Substitutions in a minibinder against a soc-2 homolog

The target is the leucine-rich repeat protein soc-2 homolog from Ditrysia.

Target sequence: MDYGKIANNVLHWNYRGFTEFPLQCLHGEEDEITDIYLKENLISRIPSDIGKLNNLESLYLSGNDITELPREISKLTRLKCLDLSGNRLQYIPDEIGEVRNLKFLILDENEVCELPLRIAELRMLRYLSVCGNHVVDMVCF

Starting binder sequence: MEEKKYKLKEMKVYKYKGHKFYVFIFENKNGNQLLFLWRNKDDKISKEDHKKIKKEVLKEFLEEF

Modelled complex:
Amino acid sequence: MDYGKIANNVLHWNYRGFTEFPLQCLHGEEDEITDIYLKENLISRIPSDIGKLNNLESLYLSGNDITELPREISKLTRLKCLDLSGNRLQYIPDEIGEVRNLKFLILDENEVCELPLRIAELRMLRYLSVCGNHVVDMVCF
Amino acid sequence: MEEKKYKLKEMKVYKYKGHKFYVFIFENKNGNQLLFLWRNKDDKISKEDHKKIKKEVLKEFLEEF
């Protein structure tokens, strides 16, 4: 399995046909990673160990088969950009409100019916996109 | 819900190739503005056209910041 090489703390894993989030290949390098590109793979689950990526700033998972976002997303305190567009998400956990540095959240083309109330706690948030979901009520704002 | 952290400041409708995109500008208690982009799920648009309009929206609003 070709996981590619780390270059400038960035993982270039777009279009690799991964069926699982390849977190295990980062053993011993978790603190070095700031950006992960995993666009257009076949990933169905984000492992709870995602929280070990203490310095992660950007996570691009568009075009996968992901059904849920683990609550351990709350441990990614440096995360600024999260792109989950084109997945199968039905809800976003309230713990998203603890990702205090989040600036860009892209949830287009999922199955989300409502946004969690704590999303309003994201005081750094500059861009939220929910195009192509079932969200019809913005009362959390 | 009684104490909202954001207030709606502006809403714009963008039309592109027969599709409608709704852009809402909210402001939080710290004065930071949030761009909220919404489109009806039943409004089918190609991935490429969707990417183009999002880029144009971001260019318009983020250049002001």

All structures and binding effects described here are computed predictions, and none has been measured.

Problem 1. Binder Lys4, in a loop, rests against target Phe141. Estimate whether K4L improves, impairs, or maintains binding.

Solution. It likely maintains binding, and the starting design remains the current lead. Leu4 lies against target Arg123 instead. Binder Lys5 leaves target Ala120 and Glu121, and binder Lys41 loses its salt bridge to target Glu111, at no evident net cost.

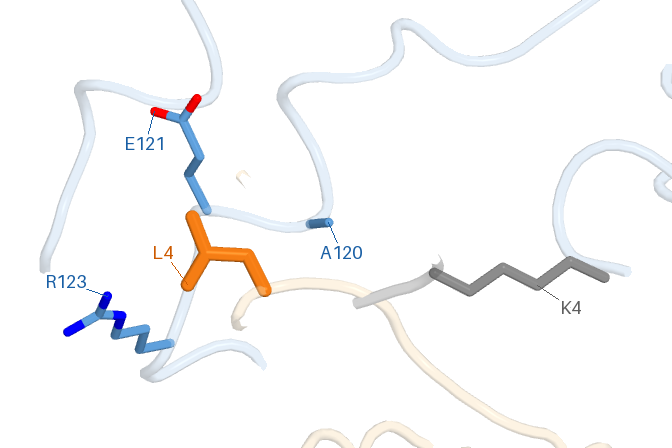
K4L near target Ala120, Glu121 and Arg123, with the old binder overlaid on the new pose, the old side chain gray, the new one orange and target residues blue. Each close-up shows one of several predicted models, with close polar atoms joined by dashes; a bond that most other predictions lack is treated as absent in the text.

Problem 2. Binder Phe36, on strand 3, sits among target Leu115, Leu128, Val130, Met138 and Phe141. Binder loop residue Arg39 forms a salt bridge with target Glu109, touches Cys131 and makes a backbone hydrogen bond with Gly132. If I introduce F36R and R39A, does binding go down?

Solution. Yes, predicted binding drops, so neither is kept. The variant cannot be placed reliably on the target. Burying a charge in a hydrophobic patch and removing a salt bridge could each do harm, and this trial cannot separate them.

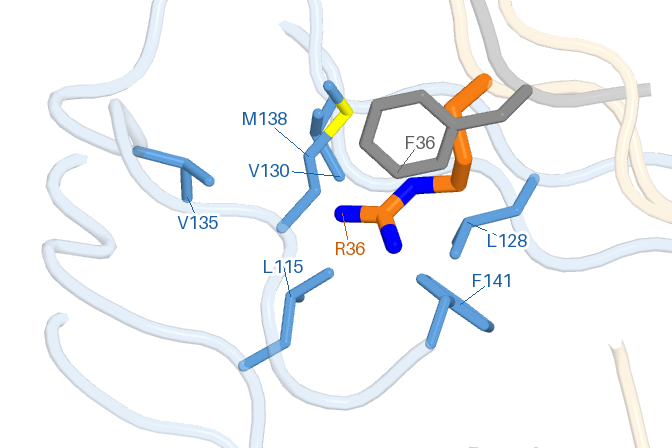
F36R overlaid on the earlier pose, with target Leu115, Leu128, Val130, Val135, Met138 and Phe141.

Problem 3. Binder His50, on the helix, contacts target Cys131. I'm worried H50K might wreck binding. Should I be?

Solution. Yes, binding is predicted to worsen, and the current lead stays. No dependable bound structure emerges. Perhaps the compact ring fits against the cysteine in a way that a flexible, charged lysine cannot.

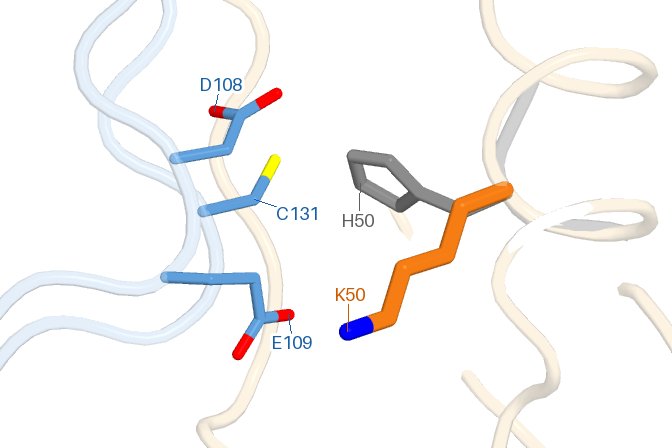
H50K overlaid on the earlier pose, with target Asp108, Glu109 and Cys131.

Problem 4. Further along the helix, binder Leu58 leans on target Tyr127. Estimate whether L58K improves, impairs, or maintains binding.

Solution. It likely improves binding greatly, and this variant becomes the current lead. Lys58 still meets Tyr127, while contacts from binder Trp38 to target Val130 and from binder Phe65 to target Arg126 disappear. Lysine may suit a partly exposed site by laying its hydrocarbon stem on the ring with its charge in water, but the contacts do not explain so large a gain.

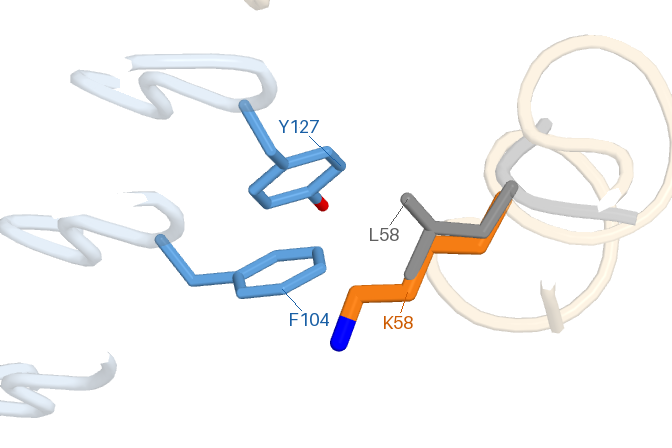
L58K with target Phe104 and Tyr127.

Problem 5. In the current lead, binder Lys4 only grazes target Phe141. If I introduce K4L now, does binding go down?

Solution. Yes, predicted binding drops sharply, and Lys4 stays. Leu4 again meets target Arg123, and binder Lys54 gains a hydrogen bond to target Ser129. However, binder Tyr6, Phe26 and Lys47 lose their respective contacts with target Ala120, Met138 and Glu40. The same substitution was neutral earlier, so its effect seems to depend on how the rest of the binder sits.

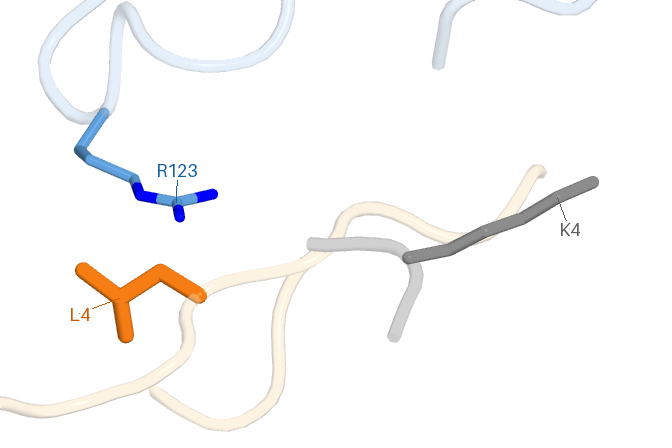
K4L with target Arg123, the old binder overlaid on the new pose.

Problem 6. Binder Asn32, on strand 3, brushes target Arg123, and binder Lys51, on the helix, lies near the like charge of target Lys39. Should I worry that N32E with K51N might wreck binding?

Solution. Yes, binding is predicted to worsen greatly, and both are discarded. Glu32 forms no salt bridge, still only brushing Arg123, and Asn51 has no lasting target contact. Binder Tyr6 loses its contact with target Ala120 and its hydrogen bond to the Leu122 backbone. That may outweigh any relief of repulsion, though neither substitution can be singled out.

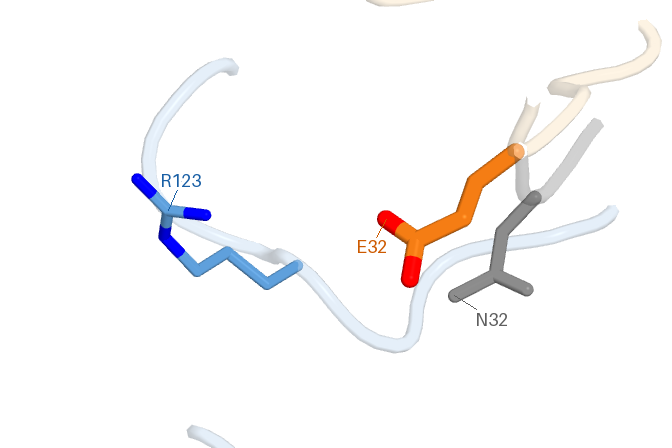
N32E with target Arg123.

Problem 7. Binder Asn32 lightly touches target Arg123, while binder Arg39 engages target Glu109, Cys131 and Gly132. Estimate whether N32W with R39N improves, impairs, or maintains binding.

Solution. The pair likely impairs binding and is not kept. Trp32 lies against target Met124 and Arg126. Asn39 still touches Cys131 and bonds to the Gly132 backbone, but the salt bridge is gone, and Glu109 takes a hydrogen bond from binder His50. Binder Tyr6 again lets go of target Ala120 and Leu122. The new contacts apparently fail to repay these losses.

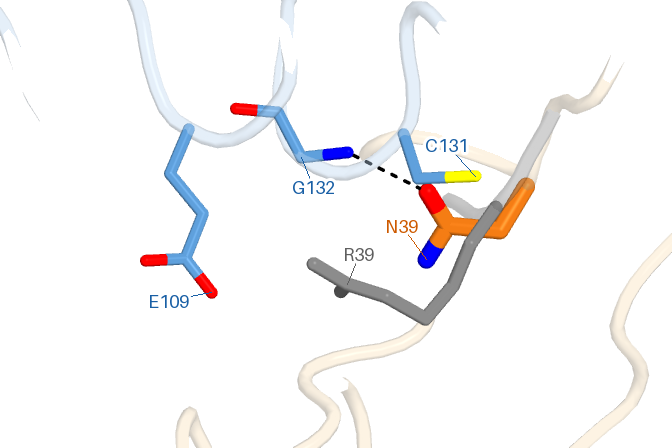
R39N with target Glu109, Cys131 and Gly132.

Problem 8. Binder Tyr6, in a loop, touches target Ala120 and Phe141 and hydrogen-bonds to the Leu122 backbone. Binder Trp38, on strand 3, hydrogen-bonds to the backbone of target Val135. If I introduce Y6G and W38A, does binding go down?

Solution. Yes, predicted binding falls steeply, and the current lead stands. The model finds no trustworthy placement. Removing both aromatic side chains takes away packing surface and hydrogen-bonding groups, but this trial alone cannot say which residue matters more.

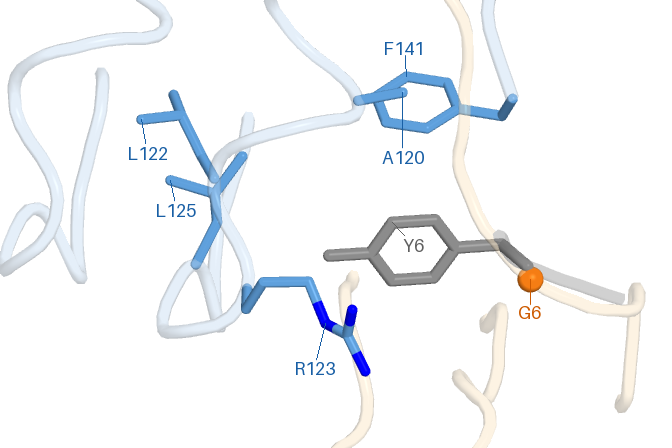
Y6G overlaid on the earlier pose, with target Ala120, Leu122, Arg123, Leu125 and Phe141.

Problem 9. Binder Asn30, in the loop before strand 3, makes glancing contact with target Arg123. I'm worried N30D might wreck binding. Should I be?

Solution. No, it is predicted to enhance binding, and it joins the current lead. Asp30 forms a salt bridge with Arg123, and binder Asn28 gains a hydrogen bond to that arginine's backbone. Aspartate adds a complementary charge with almost no change in shape, which probably helps secure the loop.

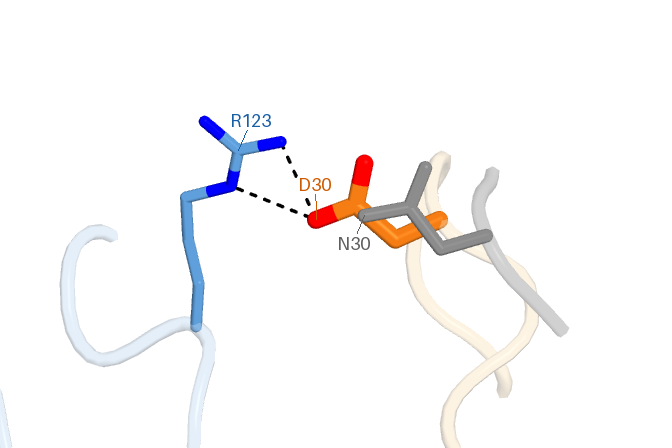
N30D with target Arg123.

Problem 10. Binder Met11, on strand 1, has no persistent contact with the target. Estimate whether M11K improves, impairs, or maintains binding.

Solution. It likely maintains binding, so the current lead is unchanged. Lys11 also stays clear of the target. Binder Asn32 gains a hydrogen bond to the target Arg123 backbone, while binder Lys41 loses those to target Asn110 and Gly132, shifts that may roughly cancel.

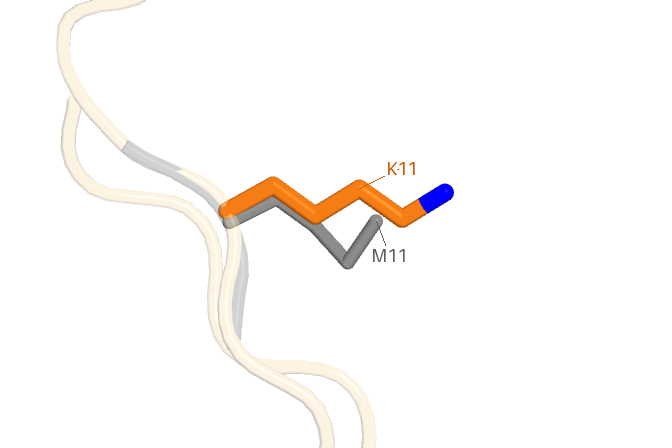
M11K, with no target residue close enough to draw.

Problem 11. Binder Met11 lies away from the target, and binder Trp38 hydrogen-bonds to the target Val135 backbone. If I introduce M11K and W38A together, does binding go down?

Solution. No, predicted binding goes up, and both enter the current lead. Lys11 remains out of contact, and Ala38 only skims target Val130, Cys131 and Val135. Binder Phe21 gains contact with Cys131, and binder Asn32 bonds to the backbone of target Arg123 and Leu125. Binder Leu37 leaves target Tyr127, and binder Lys47 loses its salt bridge to target Glu40.

Since M11K alone was neutral, W38A probably drives the gain, at least alongside Lys11, perhaps because less bulk lets its neighbors settle. This also points to Y6G as the likelier cause of the loss in trial 8.

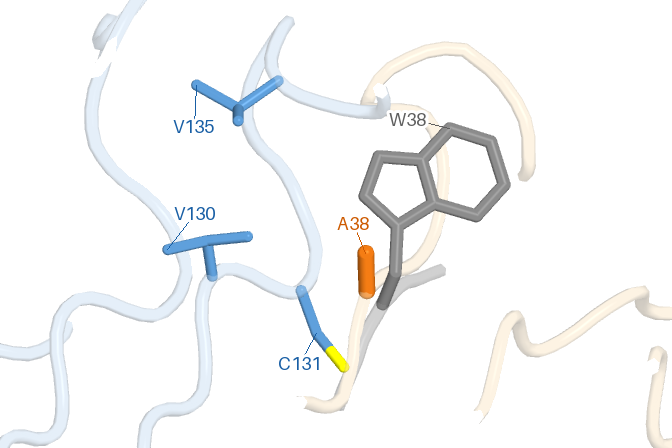
W38A with target Val130, Cys131 and Val135.

Problem 12. On the binder helix, Lys54 forms a salt bridge with target Asp108, and Lys58 rests on target Tyr127. Should I worry that K54W with K58L might wreck binding?

Solution. Yes, binding is predicted to worsen greatly, and both lysines stay. The bound arrangement becomes uncertain. The pair replaces a salt-bridging residue with a bulky ring and reverses an earlier gain, so either change could contribute.

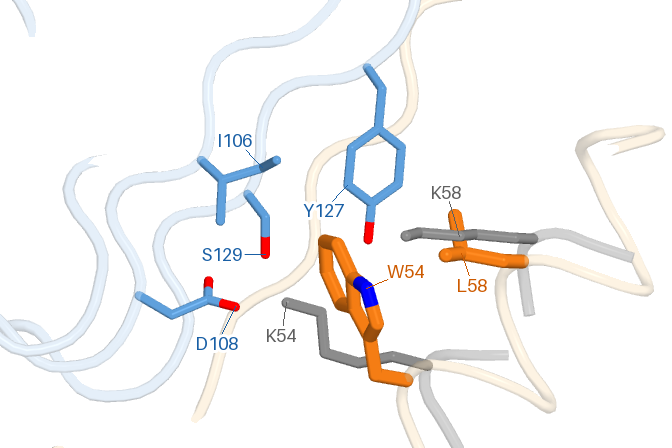
K54W and K58L with target Ile106, Asp108, Tyr127 and Ser129.

Problem 13. Binder Lys47, early in the helix, now only just reaches target Glu40. Estimate whether K47R improves, impairs, or maintains binding.

Solution. It likely maintains binding and is not carried forward. Arg47 does form a salt bridge with Glu40. An exposed ion pair may gain little over leaving both charges in water.

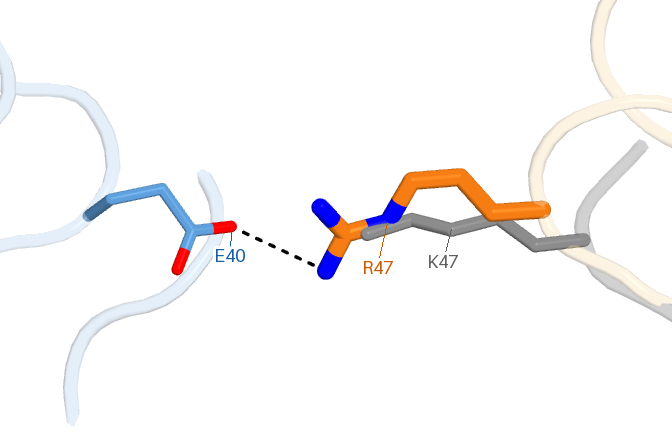
K47R with target Glu40.

Problem 14. Binder Leu37, on strand 3, makes backbone hydrogen bonds with target Leu128 and Val130 and fits against Ser129 and Cys131. If I introduce L37K, does binding go down?

Solution. Yes, predicted binding drops heavily, and Leu37 stays. No reliable complex is found. Lysine could make the same backbone bonds, so the likely trouble is a charge in the sheltered space beside the paired strands.

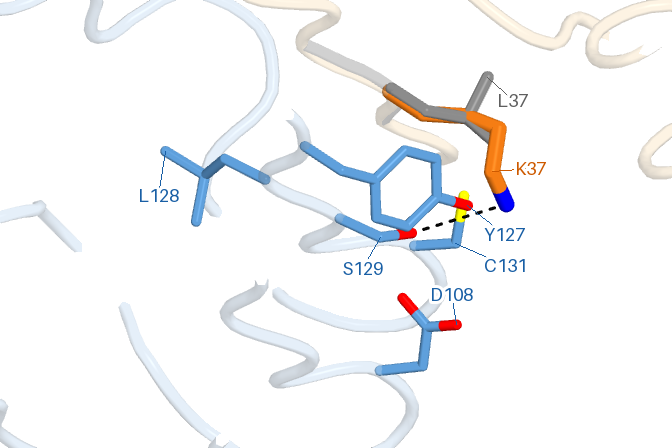
L37K with target Asp108, Tyr127, Leu128, Ser129 and Cys131.

Problem 15. Binder Leu62, in the loop after the helix, lies against target Tyr127. I'm worried L62G might wreck binding. Should I be?

Solution. Yes, binding is predicted to worsen, and the current lead holds. Gly62 makes no lasting target contact. Binder Lys54 gains a hydrogen bond to target Ser129, but binder Asn32 and Gln33 lose theirs to target Arg123, Leu125 and Arg126. The leucine may both cover the tyrosine and steady the start of strand 3.

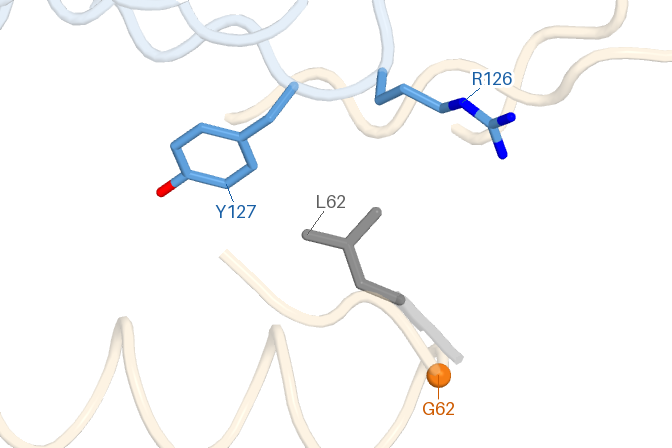
L62G with target Arg126 and Tyr127.

Problem 16. Binder Leu35, on strand 3, shares backbone hydrogen bonds with target Arg126 and Leu128 and presses on Tyr127. Estimate whether L35D improves, impairs, or maintains binding.

Solution. It likely impairs binding severely and is discarded. The model cannot position this variant with confidence. Aspartate is poorly suited to strands and costly to bury, and it probably cannot replace leucine's fit against the ring.

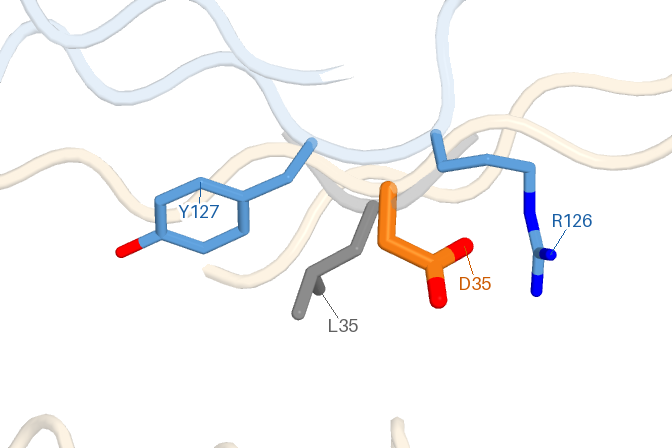
L35D overlaid on the earlier pose, with target Arg126 and Tyr127.

Problem 17. Binder Leu35 still pairs with the target strand and contacts Tyr127. If I introduce L35I, does binding go down?

Solution. Yes, predicted binding drops, though less than with aspartate, and Leu35 stays. Ile35 retains the backbone bonds and the Tyr127 contact, but binder Asn32 loses its bonds to target Arg123 and Leu125. Branching nearer the backbone may nudge the strand, suggesting that shape matters here as well as hydrophobicity.

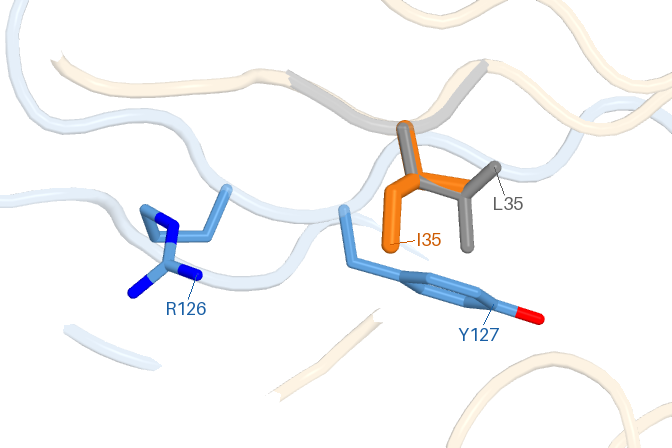
L35I with target Arg126 and Tyr127.

The best design overall comes from trial 11. It carries M11K, N30D, W38A and L58K, and is predicted to bind far better than the starting design, with a confidently modelled interface.

Final binder sequence: MEEKKYKLKEKKVYKYKGHKFYVFIFENKDGNQLLFLARNKDDKISKEDHKKIKKEVKKEFLEEF

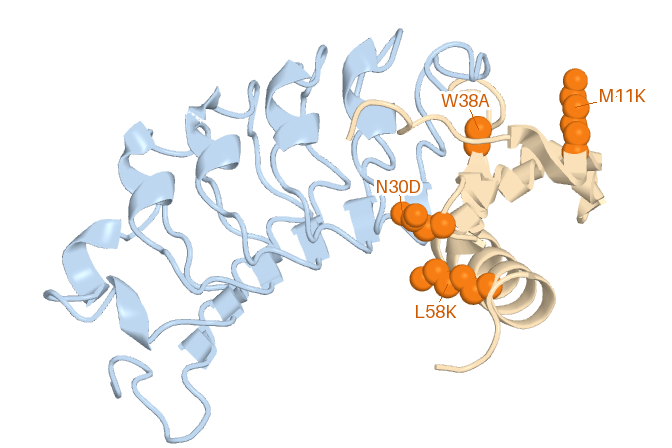
The whole final complex, with the target pale blue, the binder pale orange and side chains that differ from the start as orange spheres.

The predictions favor a binder whose strand pairs with the target backbone from Arg126 to Val130, with hydrophobic side chains on both faces. Binder Leu35 and Leu37 carry one face, while Leu34 and Phe36 meet the patch around target Phe141, joined by Tyr6 and Phe26. Small alanine appears to suit binder position 38. Target Tyr127 is best served by binder Lys58 and Leu62, and target Cys131 by histidine rather than lysine at binder position 50.

Around this core, the predictions favor complementary charges, especially binder Asp30 facing target Arg123. Binder Arg39, Lys41 and Lys54 pair with target Glu109, Glu111 and Asp108, respectively, though none was tested alone. Keep binder Lys4, and avoid charges at binder positions 35 and 37 and probably 36, glycine at 62 and probably 6, and changes that loosen the hydrogen bonds from binder Tyr6 and Asn32 to the target backbone.